# Substitutions in a nanobody against a Micromonospora CBM6 protein

The target is a CBM6 domain-containing protein from Micromonospora.

Target sequence: MVTSYEAESAANGLDNIRIFTCSGCSGQQKVGNIGRGMGTLRFNGVTARTGGSATVTIAYVNGESPRVGQVSVNGGPAITLTFPGTGGWSSVGTMVVTVALRPGPNTLTMFNPYSAAPDFDKITVSVR

Starting nanobody, numbered sequentially along the chain: EVQLVESGGGLVQAGGSLRLSCVASGITLSDAYMAWYRQPPGNERDWVATIYKDFTNYADSVKGRFTVSRDNAKNTLYLQMNSLEPEDTATYYCWDPFRGIWGQGTLVTVSS

This is the structural model for those sequences.
Amino acid sequence: MVTSYEAESAANGLDNIRIFTCSGCSGQQKVGNIGRGMGTLRFNGVTARTGGSATVTIAYVNGESPRVGQVSVNGGPAITLTFPGTGGWSSVGTMVVTVALRPGPNTLTMFNPYSAAPDFDKITVSVR
Amino acid sequence: EVQLVESGGGLVQAGGSLRLSCVASGITLSDAYMAWYRQPPGNERDWVATIYKDFTNYADSVKGRFTVSRDNAKNTLYLQMNSLEPEDTATYYCWDPFRGIWGQGTLVTVSS
Repeated sequence: MVTSYEAESAANGLDNIRIFTCSGCSGQQKVGNIGRGMGTLRFNGVTARTGGSATVTIAYVNGESPRVGQVSVNGGPAITLTFPGTGGWSSVGTMVVTVALRPGPNTLTMFNPYSAAPDFDKITVSVR
Repeated sequence: EVQLVESGGGLVQAGGSLRLSCVASGITLSDAYMAWYRQPPGNERDWVATIYKDFTNYADSVKGRFTVSRDNAKNTLYLQMNSLEPEDTATYYCWDPFRGIWGQGTLVTVSS
């Protein structure tokens, strides 16, 4: 089962973030201002029927040198990811991570207490 | 379940100090990403401060006057507010952004 979740969706926890226009992004929008202990993005309602291992494809934008983003699943330990530059602030790249999901709804929170994270377009979750 | 309960608000004169508390249950604060927000009357909630492990950060408007800390033995988050100004009048909330949990808030009124 494959499901996409837009970063700028009103269903998400959008805390101290900014929504930017992004011509290359899904829906022409992205979520930025994440990091430095300020903005966080929580994807809500990430649903797995039976739970287990899931492949998450993160669509992101980073117009400069690599940025670090951290991901917490259901409030759990941080997964640290390095997001290479995508070639522009409207150019979308992808990052793939494997996570463990509970049956039913899950949360994935994008954050970085220390430095700027990339901007996020959406996630696509594949659950077997 | 996770609960956050704020206390310590009240009426204070400009230049005064208050310490707010946020008692958590259902989570261990020592490793939690926690924040303080405030909602001035008739306005939206504004970020005030964040604490994660040993890292803290503050909104420019409160930097140097407010200090966030926690007491792990009491599972309690604190906000020490010094040199209070009328513009600090707001309902103050502690916030767990990873779980989407707000406390009920505690009102701080700063008189001129």

All structures and binding changes here are computed predictions, not confirmed by measurement.

## Mutant 1: W95->K

W95, in the binder's CDR3, rests against target D15. In this model, W95->K appears to leave the binder no better or worse at binding, so the starting design remains the running best.

The lysine keeps that contact and forms a salt bridge with D15. The charge pair may only just repay the loss of the large ring.

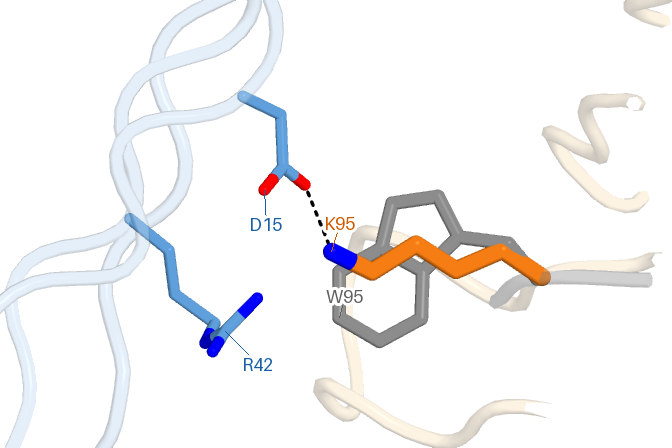
W95->K beside target D15 and R42, with the old side chain gray, the new one orange and target residues blue. Here and below, any dashes link polar atoms that lie close in one sampled model; the text counts only contacts that most of the models share.

## Mutant 2: Y33->E/T50->N

Binder Y33 (CDR1) and T50 (CDR2) both hydrogen-bond to the backbone of target G37, and Y33 also lies against target T40 and F111. With Y33->E/T50->N, the predicted association seems to deteriorate sharply, and the pair is dropped.

No reliable bound structure emerges. Putting a carboxylate beside the nonpolar F111 is a plausible cost, but T50->N could contribute too.

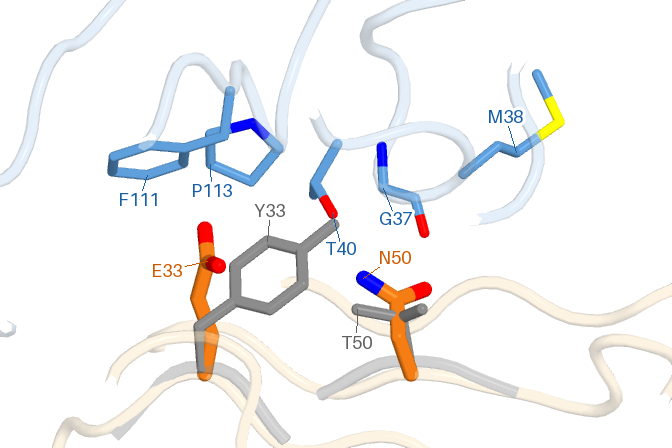
Y33->E/T50->N overlaid on the earlier pose, near target G37, T40 and F111.

## Mutant 3: F55->L/N57->Q

In the binder's CDR2, F55 touches target R36, P113 and Y114, while N57 hydrogen-bonds to the R36 backbone. Predicted binding after F55->L/N57->Q is tentatively reduced, so neither is kept.

The leucine retains P113 and Y114 but loses R36. The glutamine touches target R36 and G37 without the hydrogen bond, perhaps because its extra carbon misplaces the amide. Either loss could matter.

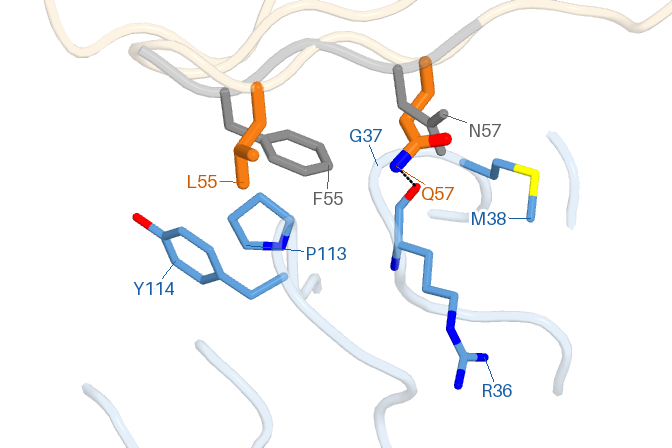
F55->L/N57->Q with target R36, G37, P113 and Y114.

## Mutant 4: N57->I/P97->L/G100->D

Binder N57 bonds to the backbone of target R36. In CDR3, the P97 backbone hydrogen-bonds to target R42, which binder G100 only grazes. This mutant is predicted to bind far more weakly than the running best and is discarded.

Its placement on the target is uncertain. Isoleucine cannot make the amide's hydrogen bond, and replacing both proline and glycine may reshape CDR3.

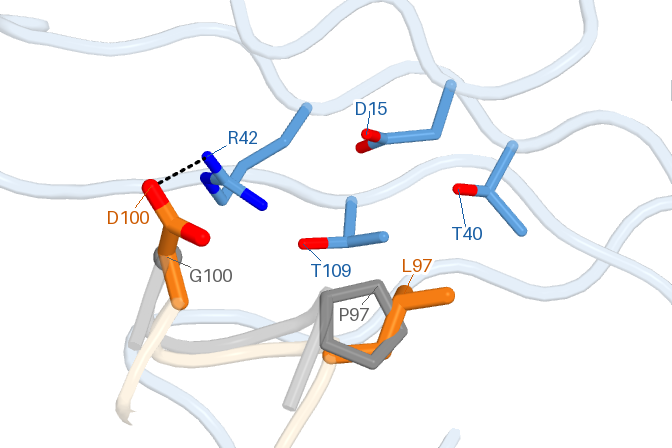
P97->L/G100->D near target D15, T40 and R42.

## Mutant 5: Y33->L/Y52->M/R99->S

Binder Y33 and Y52 (CDR2) both contact target F111, with Y52 also reaching target P113. R99 in CDR3 hydrogen-bonds to the backbone of target G75. In this model, the substitutions appear to leave the binder much worse at binding, and none is kept.

The model settles on no dependable arrangement. Removing both rings around F111 may be responsible, though the arginine's share cannot be separated.

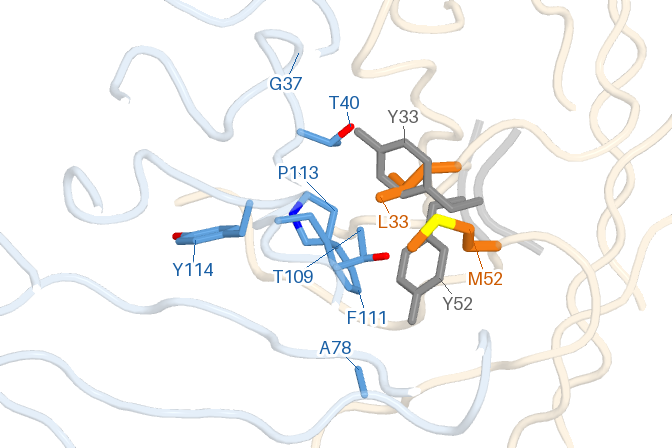
Y33->L/Y52->M near target T40, F111 and P113.

## Mutant 6: Y33->D/F55->S/W95->H

Binder Y33 covers target G37, T40 and F111, binder F55 meets target R36, P113 and Y114, and binder W95 meets target D15. With these substitutions, the modelled association seems to deteriorate greatly, so the running best stands.

There are no trustworthy new contacts to read. Smaller, more polar side chains probably sacrifice packing across the CDRs.

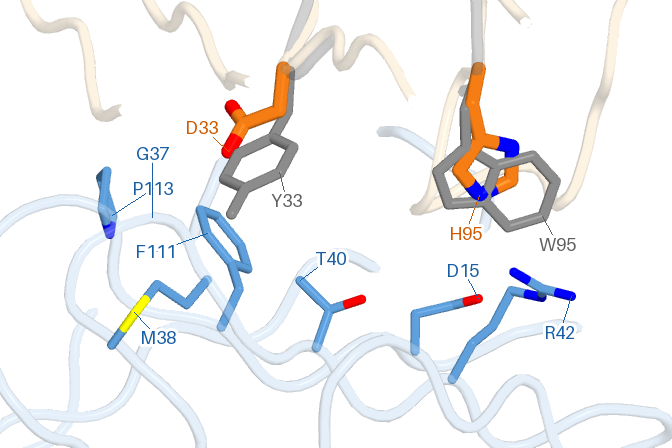
Y33->D/W95->H overlaid on the earlier pose, near target D15, T40 and F111.

## Mutant 7: F55->Y/G100->L

Binder F55 sits against target R36, P113 and Y114, and binder G100 brushes target R42. Predicted binding after F55->Y/G100->L is tentatively much reduced, and the pair is set aside.

The complex cannot be modelled with confidence. The added hydroxyl may fit poorly, or leucine may crowd CDR3 where glycine allows a tight turn.

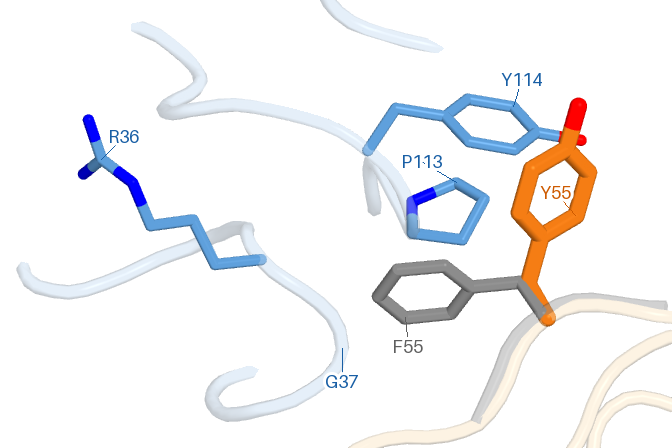
F55->Y overlaid on the earlier pose, near target R36, P113 and Y114.

## Mutant 8: Y33->N/T50->R/F98->Y

Binder Y33 and T50 hold the backbone of target G37, while F98 in CDR3 nestles among target S72, G75, T109 and F111. This mutant is computed to bind far more weakly than the running best, which is still the starting design.

No convincing pose results. The lost ring at 33, a bulky charge at 50 and a hydroxyl at 98 are all possible causes.

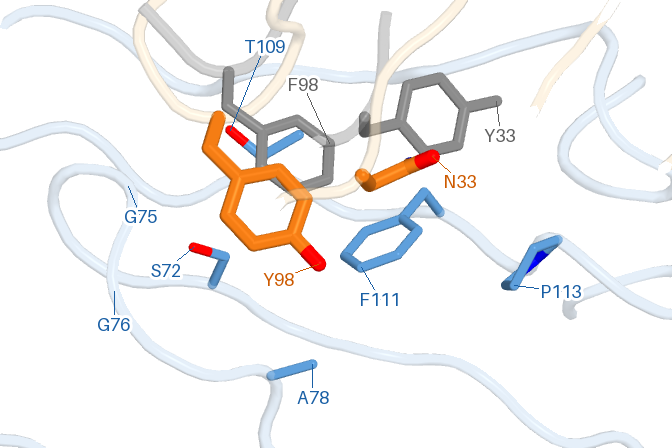
Y33->N/F98->Y near target S72, G75, T109 and F111.

## Mutant 9: P97->R

Binder P97 hydrogen-bonds to target R42 through its backbone. In this model, P97->R appears to leave the binder better at binding, and it becomes the running best.

The arginine keeps that bond, forms a salt bridge with target D15 and hydrogen-bonds to the backbones of target G37 and M38. Binder Y33 leaves G37 and bonds to target T40, binder framework residue Y37 gains hydrogen bonds to target D15 and N16, and binder W95 stops packing against D15. The likely benefit is a long side chain whose guanidinium reaches both an acid and backbone carbonyls, which proline cannot do.

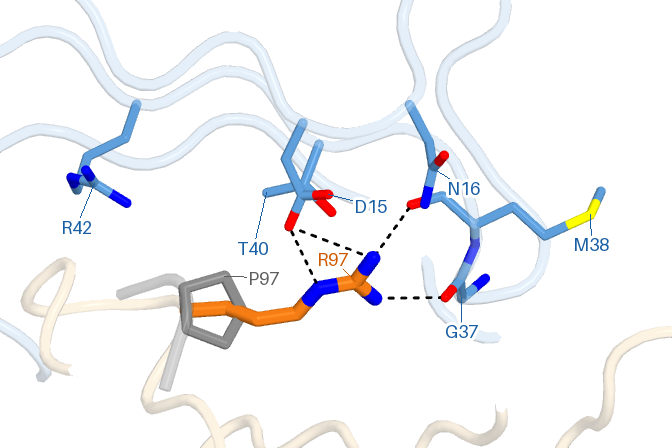
P97->R with target D15, G37, M38 and R42.

## Mutant 10: Y52->R

Binder Y52 lies against target F111 and P113. With Y52->R, the predicted association seems to deteriorate severely, so tyrosine stays.

No reliable pose is available, but the loss belongs to this substitution alone. Phenylalanine and proline offer nonpolar surfaces that probably suit a ring much better than a flexible, charged chain.

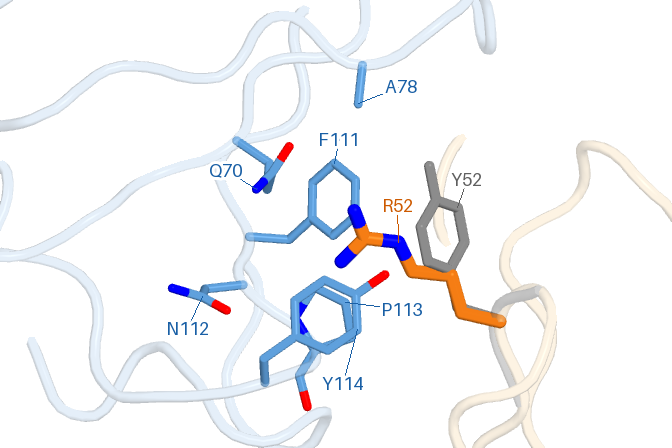
Y52->R overlaid on the earlier pose, near target F111 and P113.

## Mutant 11: K53->P/R97->K

Binder K53 (CDR2) has no consistent target contact, whereas binder R97 engages target D15, G37, M38 and R42. Modelled binding after K53->P/R97->K is tentatively reduced, and neither carries forward.

The lysine keeps the links to D15, M38 and R42 but trades G37 for target T40, which binder Y33 no longer touches. An amine may be an incomplete substitute for guanidinium, although the proline could also distort CDR2.

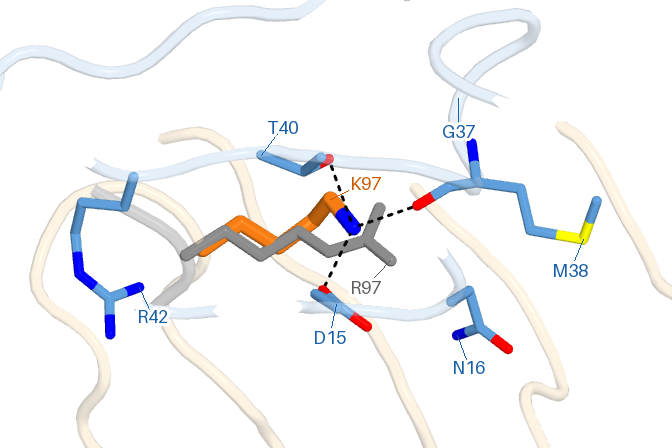
R97->K with target D15, G37, M38 and T40.

## Mutant 12: Y33->G/F55->Y/F98->D

Binder Y33 and F98 both contact target F111, and binder F55 meets target R36, P113 and Y114. In this model, the substitutions appear to leave the binder far worse at binding, and they are dropped.

The bound geometry is unresolved. Stripping rings from around F111 probably hurts, though F55->Y also appears in mutant 7 and may share the blame.

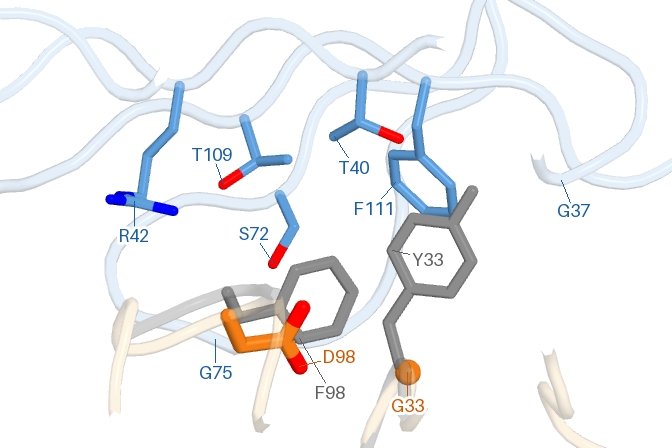
Y33->G/F98->D overlaid on the earlier pose, near target T40, T109 and F111.

## Mutant 13: R97->Y/R99->K

Binder R97 links target D15 with the G37 and M38 backbones, while binder R99 now only skims target R42, N74 and G75. With R97->Y/R99->K, the computed association seems to deteriorate, so both arginines stay.

The tyrosine leans on target D15 and T40 and keeps the backbone bond to R42, but the salt bridge and the bonds to G37 and M38 disappear. The lysine hardly reaches N74. Packing at 97 seems a poor exchange for the polar network.

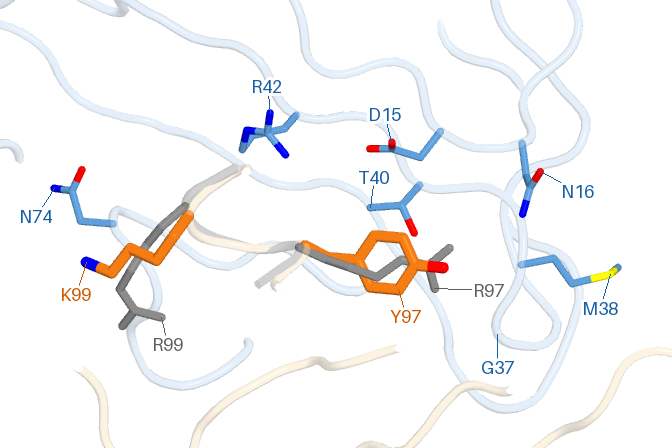
R97->Y/R99->K with target D15, T40, R42 and N74.

## Mutant 14: F55->V/G100->S

Binder F55 contacts target R36, P113 and Y114, and binder G100 sits at the edge of target R42. This mutant is predicted to bind more strongly than the running best and replaces it.

The valine keeps P113 and Y114, and the serine hydrogen-bonds to R42. Binder N57 switches its hydrogen bond from the backbone of R36 to that of P113 and settles against target R36 and G37, while binder W95 loses a hydrogen bond to target D15. The compact valine may give N57 room, but neither substitution is tested alone.

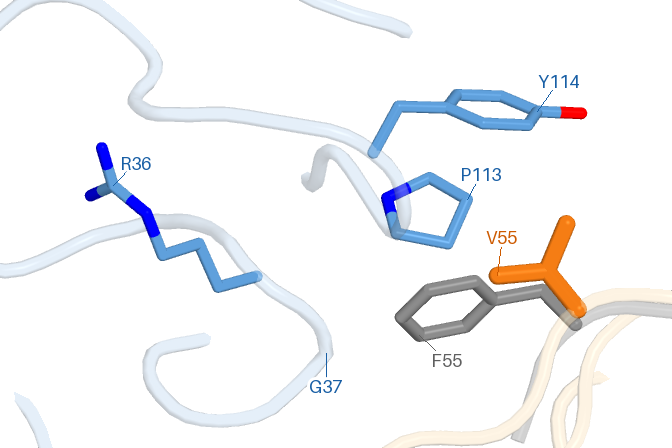
F55->V with target R36, G37, P113 and Y114.

## Mutant 15: Y33->N/V55->I

Binder Y33 bonds to target T40 and touches F111, and binder V55 rests on target P113 and Y114. Predicted binding after Y33->N/V55->I is tentatively far lower, leaving the running best unchanged.

The model cannot place this binder securely. Losing the ring is the more drastic change and the likelier cause, though isoleucine's extra carbon may count.

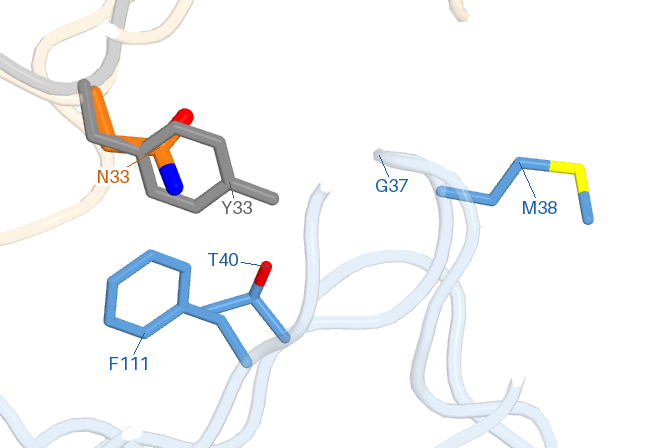
Y33->N near target G37, T40 and F111.

## Mutant 16: Y52->R/N57->G/R99->M

Binder Y52 covers target F111 and P113, binder N57 bonds to the P113 backbone, and binder R99 grazes target N74 and G75. The mutant is expected to bind much more weakly than the running best and is not kept.

Its contacts are too uncertain to describe. Y52->R alone causes a large predicted loss in mutant 10, so it may be enough here.

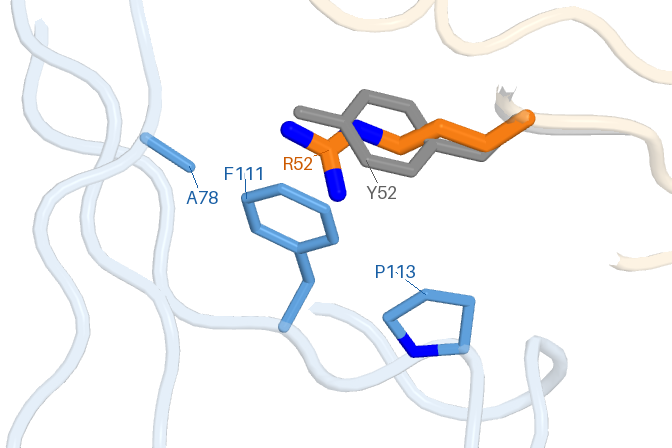
Y52->R overlaid on the earlier pose, near target A78, F111 and P113.

## Mutant 17: A32->S/Y33->F/S100->G

Binder A32 (CDR1) makes no lasting contact. Binder Y33 touches target F111 and hydrogen-bonds to T40, and binder S100 bonds to target R42. In this model, the substitutions appear to leave the binder better at binding, and all carry forward.

The phenylalanine still packs against T40 and F111, S32 stays out of steady contact, and G100 gives up the R42 bond. Binder R97 now hydrogen-bonds to T40 and touches target D15 without a salt bridge. Binder W95 regains its bond to D15, while binder Y37 loses its bond to target N16. Removing the hydroxyl may free T40 for R97, but the credit cannot be divided among the substitutions.

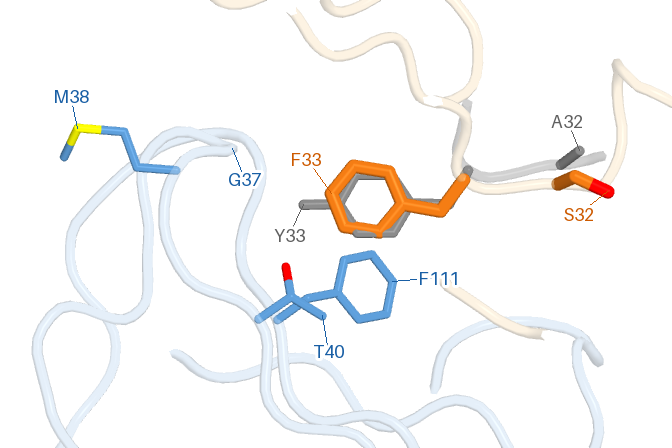
A32->S/Y33->F with target G37, M38, T40 and F111.

## Mutant 18: D96->N/F98->L

In the binder's CDR3, D96 has no stable target contact, while F98 sits among target S72, G75, T109 and F111. With D96->N/F98->L, the predicted association seems to deteriorate greatly, and the pair is rejected.

The leucine touches the same residues, yet binder F33 loses target T40, binder T50 its bond to target G37, and binder R97 its packing against target D15. Contacts at the substituted positions do not explain the drop. Either change might shift CDR3 and loosen its neighbours.

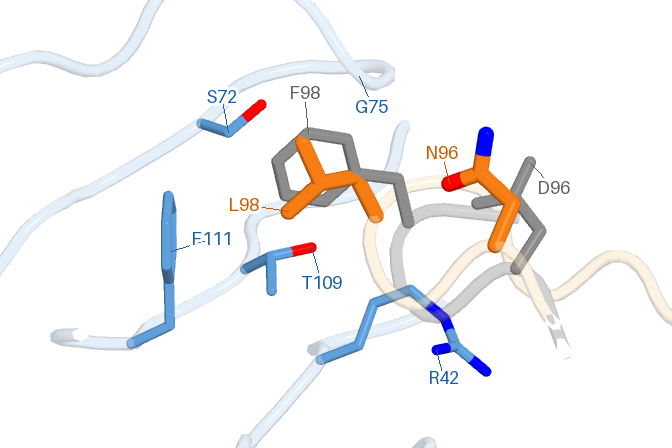
D96->N/F98->L with target S72, G75, T109 and F111.

## The best design and what the target favors

Mutant 17 is the overall best, with a confidently modelled interface and far better predicted binding than the start. Its net changes are A32->S/Y33->F/F55->V/P97->R.

Final sequence: EVQLVESGGGLVQAGGSLRLSCVASGITLSDSFMAWYRQPPGNERDWVATIYKDVTNYADSVKGRFTVSRDNAKNTLYLQMNSLEPEDTATYYCWDRFRGIWGQGTLVTVSS

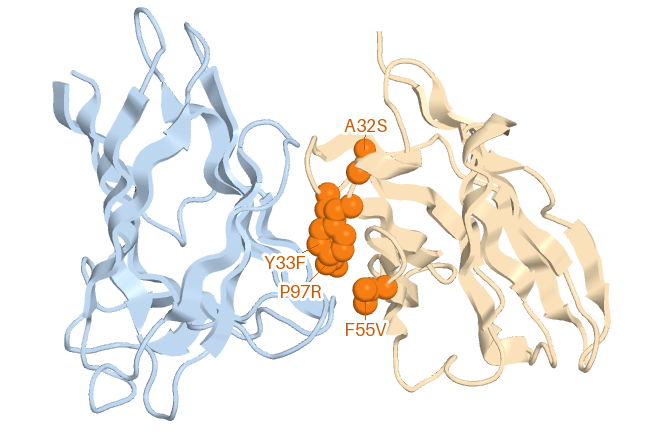
The final complex, with the target pale blue, the binder pale orange and side chains that differ from the start as orange spheres.

The predictions favor aromatic rings at binder positions 33, 52 and 98, gathered around target F111. Position 33 can do without its hydroxyl, but every mutant that removes one of these rings fares far worse, although only position 52 is tested alone.

They also favor arginine at binder 97, the only gain traced to a single substitution. Its hydrogen bonds to target G37, M38 and T40 may matter more than a salt bridge, which the best design lacks. Nearby, binder W95 meets target D15, while binder T50 and framework W47 support the contact around target G37.

At target P113 and Y114, the favored arrangement is a compact valine at binder 55, with N57 bonding to the target backbone. Binder 100 accommodates glycine or serine, and larger residues there appear only in much poorer combinations. Above all, the predictions argue against arginine at 52 and against trading the rings around target F111 for small or charged side chains.